User: A patch of strands, loops and helix on rat profilin-3 is covered by a helical minibinder of 86 residues.

Target sequence: MGDWKGYISAVLRDQRIDDVAIVGHSDNRCVWASRPGGLLAAISPQEVGVLTGPDRHTFLQTGLSVAGRRCCVIRDYLLAEGDGVLDARTKGLDGRAICVGHTPRALLVLMGRRGVHGGILNKTVHDLIGGLREQCS

Starting binder: MSEDEKIELIKRADELYILLFFGGRFEEALEETVRTWLEAERKGATDEDMEEFFRSFEGYLRSEEEKERFREFLRRFRERFERERR

Folding the sequences together gives this model.
């Protein structure tokens, strides 16, 4: 039994975080849980395929999409042992930090509130995926 | 400073990471960051704003190699920024 509703709520207590989603990346590449009414609920299987795919270079030049929004990739260690995080920012004037953390079962995706620095999200995601990995091991 | 100006500074932080670690252009990163903060200061940014910017940037740094390169960057930045703000 996974109680992601409580987990989502706990993550959102941090006022710097605007949205959060738990997304499958293996057999079921859909959103398992997210903030009700949040943008990250729209993450698609195709977007997951790009995020977790073997081509780690094309999106550094051309960007990628998260929940239908074009993003610039800043730092990609999503599939790297010892890290597990990809940092991105949505293109356009609003420019939101997006941070993706990898665990064996799922991706943790955070979007920052307007004006929040991506390094803050990076640290937060690293801490959160560390906890998730320990719970699931 | 306005919220839009703060967002632009945050985008410059992302560019700084790319220059320092993907582009390998340390001197370009230094020059751009000094120029950015001299202009931000003219628009009302404070030393506290600048310190918060760099602390937030440190969140991207995971390896000791990255941290060491950033410490050297900061040393060079402070030396040059102080000289040019006078």

How do the two meet?

Advisor: Every structure and outcome here is a computed prediction, with nothing measured experimentally. The binder's first helix runs across target strand residues I74, R75 and R89 and the loop from R114 to H117. Its third helix and the following loop reach the target helix bearing G119, N122 and H126. Each trial edits the incumbent, the best design so far, and is compared with it.

User: What does K11->L do in the binder's first helix?

Advisor: It scores level with the starting design, which stays. Leucine gives up a hydrogen bond to the backbone of target G92 and rests against target R89, apparently an even trade.

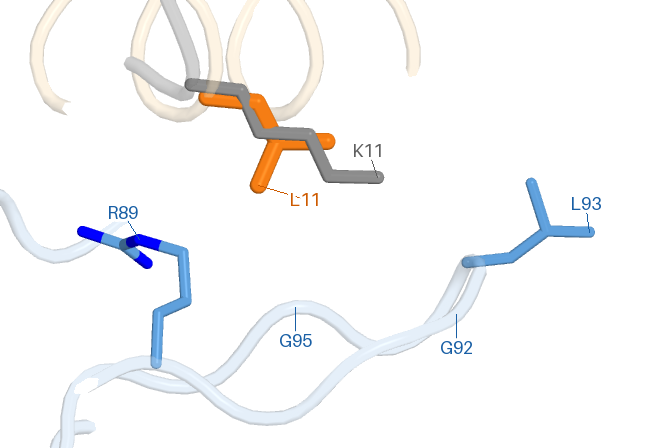
K11->L, with the old side chain gray, the new one orange, and target R89, G92, L93 and G95 blue. These views use one predicted model apiece and draw its polar contacts as dashes; some don't hold up in repeat predictions, and the text doesn't count them.

User: And I10->V/K11->E?

Advisor: The modelled interface improves, and both edits are carried forward. The smaller valine keeps isoleucine's contacts with target G115 and H117, and binder F53 now reaches that histidine too. Glutamate only grazes target R89, though replacing a positive charge near an arginine may help. Neither edit can be credited alone.

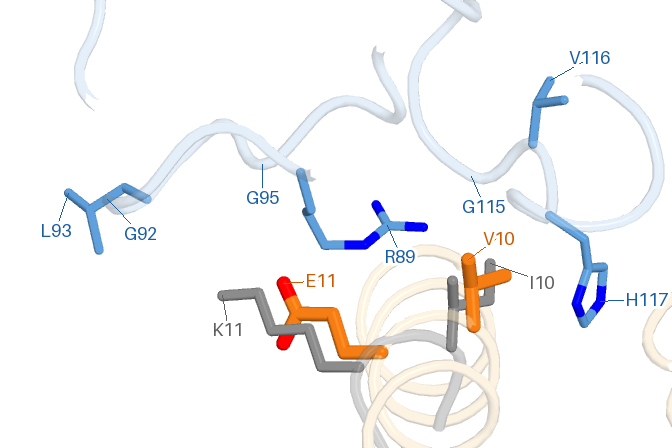
I10->V/K11->E with target R89, G92, G115 and H117.

User: What about E3->Q/F22->E/S56->L?

Advisor: This is expected to reduce affinity, so the incumbent stays. In the first helix, Q3 gains a hydrogen bond to the backbone of target R114, but E22 only skims target R75, where phenylalanine lay against it. In the third, L56 keeps serine's contact with target H117 and loses target I120. The cost cannot be assigned to one edit.

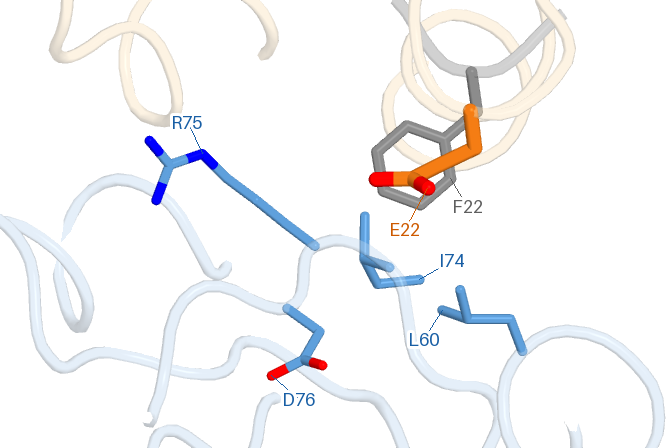
F22->E with target L60, I74, R75 and D76.

User: How does R62->L fare, in the loop after the third helix?

Advisor: The design is far less likely to bind, by the model. Arginine hydrogen-bonds to target N122 and lies against target H126, despite the nearby positive charge of target R75. With leucine, the binder cannot be placed reliably, suggesting that the long polar side chain helps anchor it.

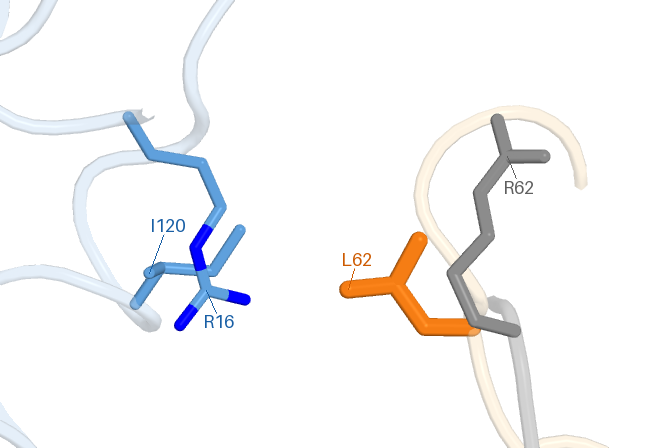
R62->L, with the old binder overlaid on the new pose, and target R16 and I120.

User: What comes of V10->Y/Y17->F/G59->L?

Advisor: It scores far below the incumbent. Binder Y10 hydrogen-bonds to target H117 but loses valine's contact with target G115, and F17 lacks the hydrogen bond to target R75. In the third helix, L59 reaches target H117 and G119, while binder F53 and S56 leave that histidine. Crowding there is a possible cause.

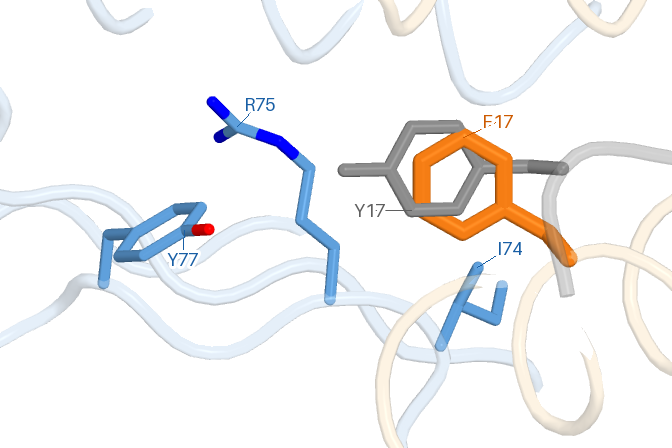
Y17->F with target I74, R75 and Y77.

User: And E11->L/S56->Y/G59->K?

Advisor: The modelled interface deteriorates sharply, and the binder sits differently. Its L11 meets target C72 and R89, but neither Y56 nor K59 holds a consistent contact, so serine's fit against target H117 and I120 is gone. Bulk or charge on the third helix may be responsible.

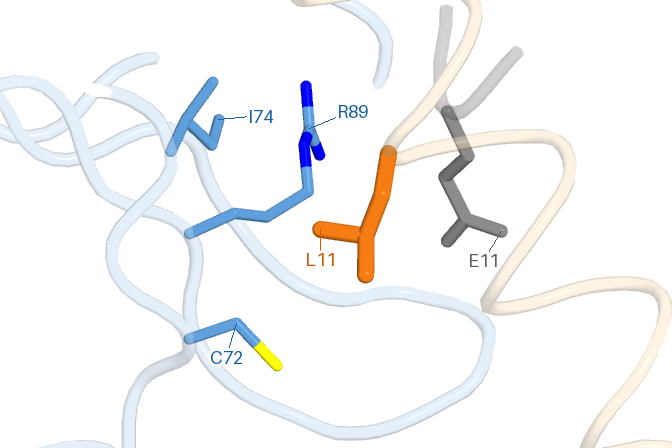
E11->L with target C72, I74 and R89.

User: What does S56->E do by itself?

Advisor: It is expected to reduce affinity greatly. Glutamate touches target H117 and I120 just as serine does, so those contacts do not explain the drop. Binder V10, I18 and F53 lose contacts, hinting that a larger, charged residue here disturbs the wider fit.

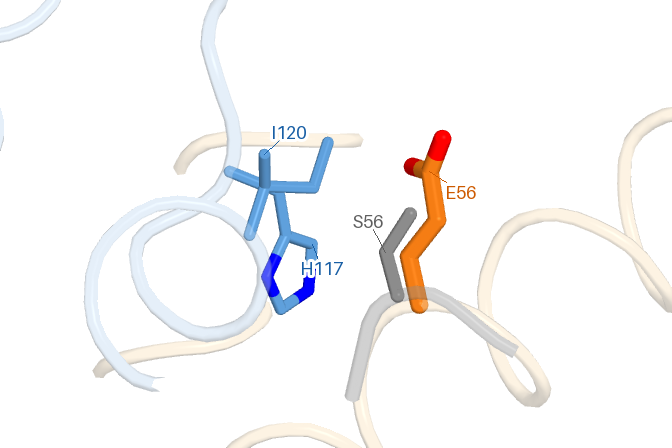
S56->E with target H117 and I120.

User: How about Y17->H in the first helix?

Advisor: That scores below the incumbent. Histidine stays against target I74 but loses both the packing and the hydrogen bond that tyrosine makes with target R75. The smaller ring probably cannot span both strand residues.

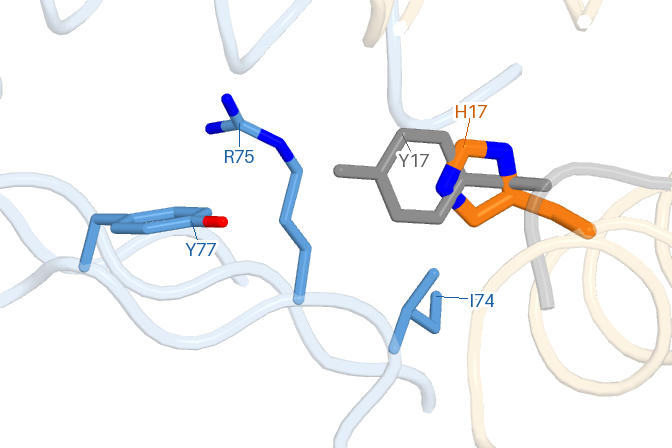
Y17->H with target I74, R75 and Y77.

User: And D4->Q, near the start of that helix?

Advisor: Predicted affinity hardly changes, and the edit is not kept. A salt bridge to target R114 gives way to glancing contact with target L93 and R114, so this charge pair seems dispensable.

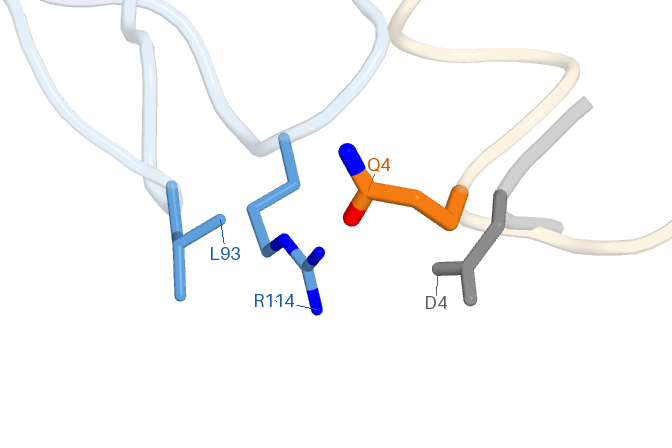
D4->Q with target L93 and R114.

User: What happens with S56->K?

Advisor: By the model, binding becomes far less likely. Serine fits against target H117 and I120, whereas lysine leaves the binder without a dependable placement. Since both charges fare badly here, the site probably favors something small and neutral.

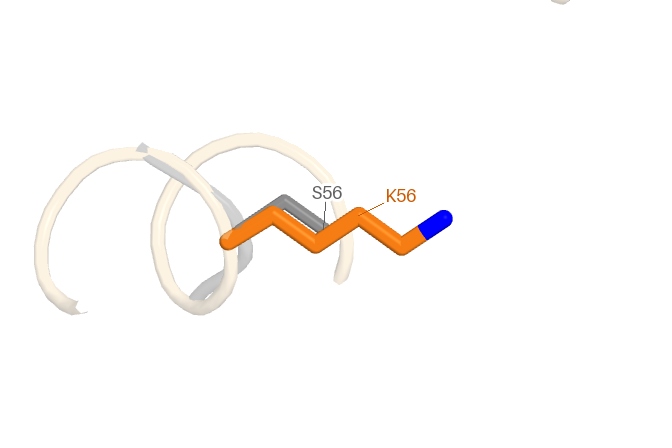
S56->K, with the old binder overlaid on the new pose and no target residue near enough to draw.

User: What about I7->D in the first helix?

Advisor: The modelled interface deteriorates. Aspartate keeps isoleucine's contact with target R114 and adds a salt bridge, but binder F53 and S56 lose target H117 and I120 respectively. An exposed charge pair may not repay the loss of a hydrophobic side chain along the arginine.

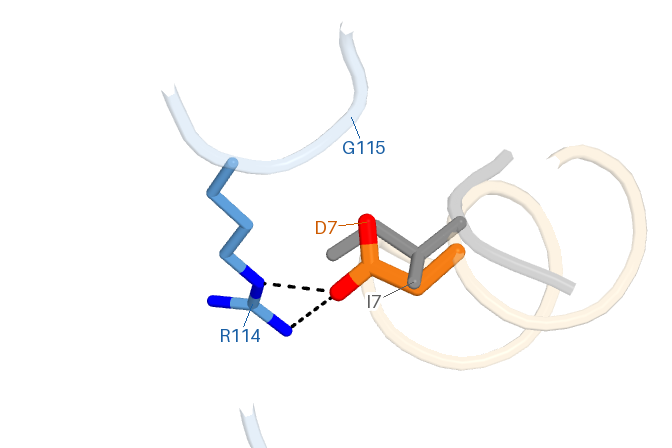
I7->D with target R114 and G115.

User: How does Y17->F fare alone?

Advisor: It scores about the same as the incumbent, so tyrosine stays. Phenylalanine loses the hydrogen bond to target R75 but still covers target I74 and R75. Set beside the histidine trial, this suggests that the ring's packing matters more than the hydroxyl.

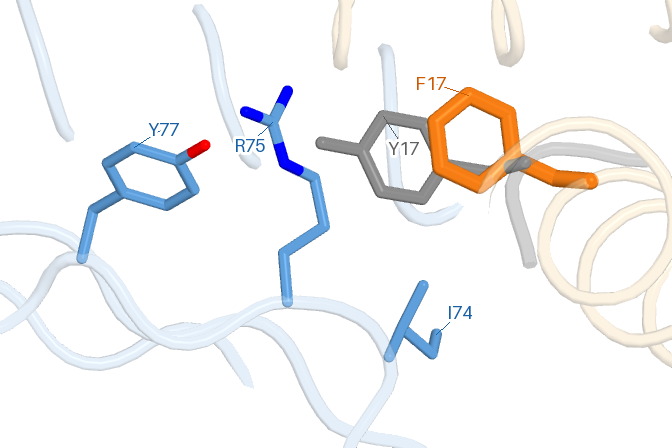
Y17->F with target I74, R75 and Y77.

User: And E11->W/Y60->N/R62->N?

Advisor: This design is much less likely to bind, by the model, and its position on the target is uncertain. In the incumbent, Y60 lies against target D87, G118, G119 and N122, while R62 engages target N122 and H126. Short asparagines probably cannot replace that reach, though tryptophan may also contribute.

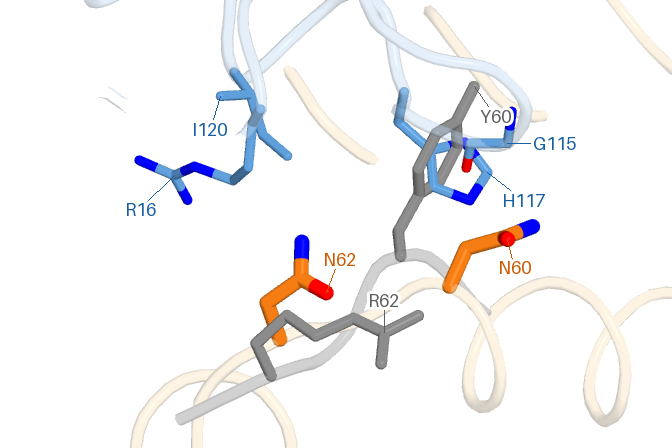
Y60->N/R62->N, with the old binder overlaid on the new pose, and target R16, G115, H117 and I120.

User: What does G59->L do alone?

Advisor: It is expected to enhance affinity greatly, and this becomes the incumbent. Glycine scarcely reaches the target helix, whereas leucine settles onto target G119 and I120, plausibly filling a gap with hydrophobic surface. Since Y17->F alone is neutral, the earlier drop with V10->Y/Y17->F/G59->L now points to Y10, by itself or in combination.

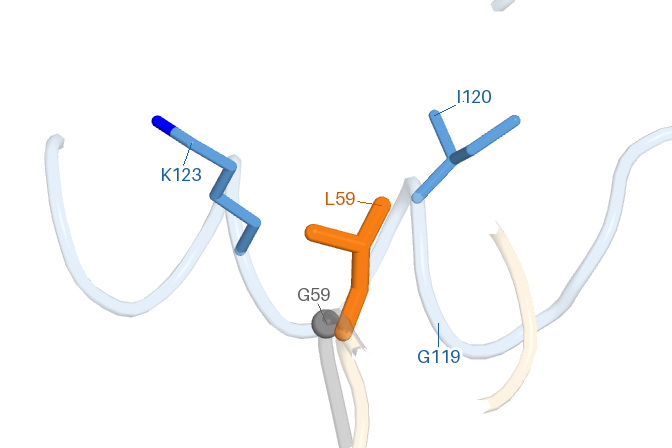
G59->L with target G119, I120 and K123.

User: How about V10->E/D14->E/I18->A, all in the first helix?

Advisor: The modelled interface deteriorates severely, and the binder shifts. Its E10 loses valine's contact with target H117. Binder E14 keeps the salt bridge to target R89 and A18 still meets target I74, but binder D4 and I7 let go of target R114. Together the edits seem to unseat this helix.

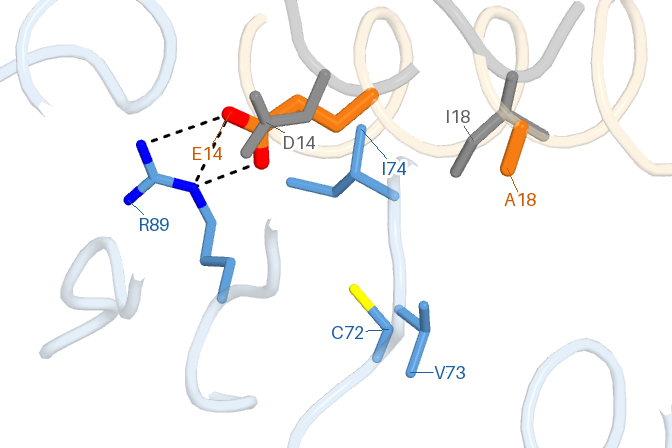
D14->E/I18->A with target C72, V73, I74 and R89.

User: What follows from E11->L/F22->R/E58->G?

Advisor: Expected affinity is about unchanged, and none of these is kept. Binder F22 rests on target L60 and I74, whereas R22 hydrogen-bonds to the backbone of target L60, V73 and I74. Position 11 touches target R89 either way, and 58 has no stable contact. Losses elsewhere, including binder E66's salt bridge to target R75, may offset the new bonds.

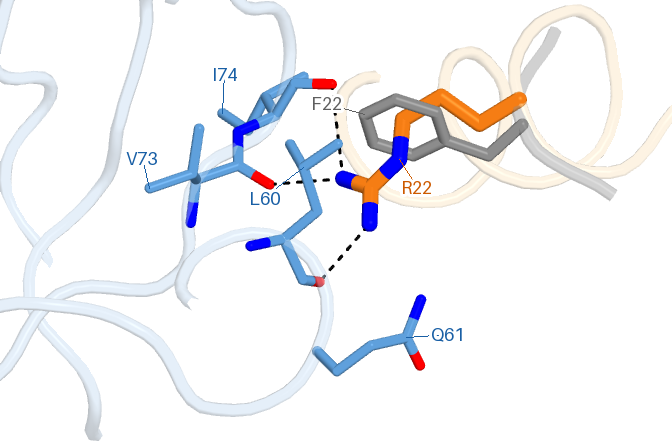
F22->R with target L60, Q61, V73 and I74.

User: And E66->D in the fourth helix?

Advisor: It ties roughly with the incumbent, which stays. The shorter aspartate loses the salt bridge to target R75, suggesting that this pair contributes little on its own.

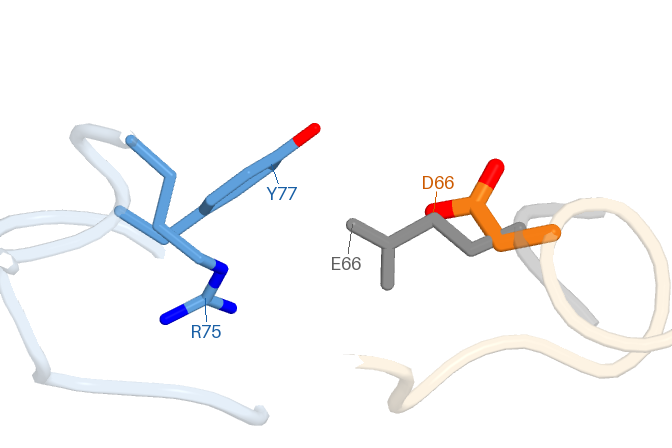
E66->D with target R75 and Y77.

User: What about F22->R/M50->E/E58->G?

Advisor: The modelled interface improves, and all three edits are kept. Binder R22 again adds hydrogen bonds to the backbone of target L60, V73 and I74, which phenylalanine's ring cannot make. Positions 50 and 58 in the third helix have no lasting target contact before or after. Unlike the earlier arginine trial, this one retains E11 and adds E50, so the gain cannot be credited to arginine alone.

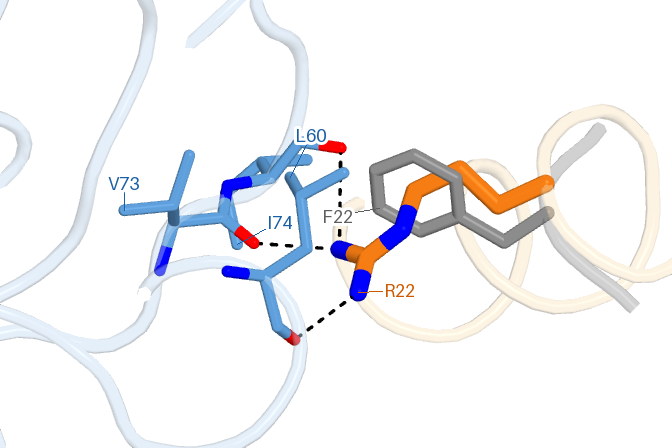
F22->R with target L60, V73 and I74.

User: Which design is best overall?

Advisor: The one carrying I10->V/K11->E/F22->R/M50->E/E58->G/G59->L. It scores far above the start, and its interface is predicted with confidence.

Final binder: MSEDEKIELVERADELYILLFRGGRFEEALEETVRTWLEAERKGATDEDEEEFFRSFGLYLRSEEEKERFREFLRRFRERFERERR

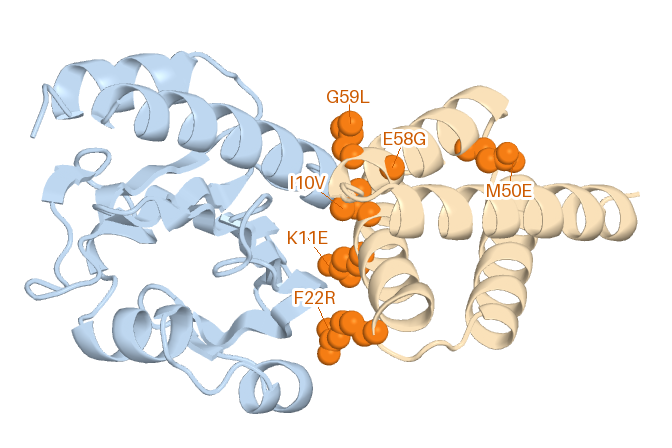
The final complex, with the target pale blue, the binder pale orange and side chains that differ from the start as orange spheres.

User: So what does this target want from a binder?

Advisor: Against the target helix and the loop before it, the predictions favor leucine at binder position 59, the clearest single gain, and a small serine at 56. They also favor arginine at 62, reaching target N122 and H126. Binder Y60 makes broad contact there, though it is never edited alone.

Over the target strands, they favor tyrosine or phenylalanine at binder position 17, covering target I74 and R75. The best design also pairs D14 with target R89, sets I18 on target I74 and offers R22 to the target backbone, although these positions change only in combinations. Along the target loop, hydrophobic I7 and compact V10 appear to suit the binder.

The predictions argue against either charge at 56, leucine at 62, histidine at 17 and aspartate at 7, and more tentatively against bulk at 56 and bulk or charge at 10. Salt bridges from binder positions 4 and 66 can each go at little predicted cost, so close fit seems to count for more than those charge pairs.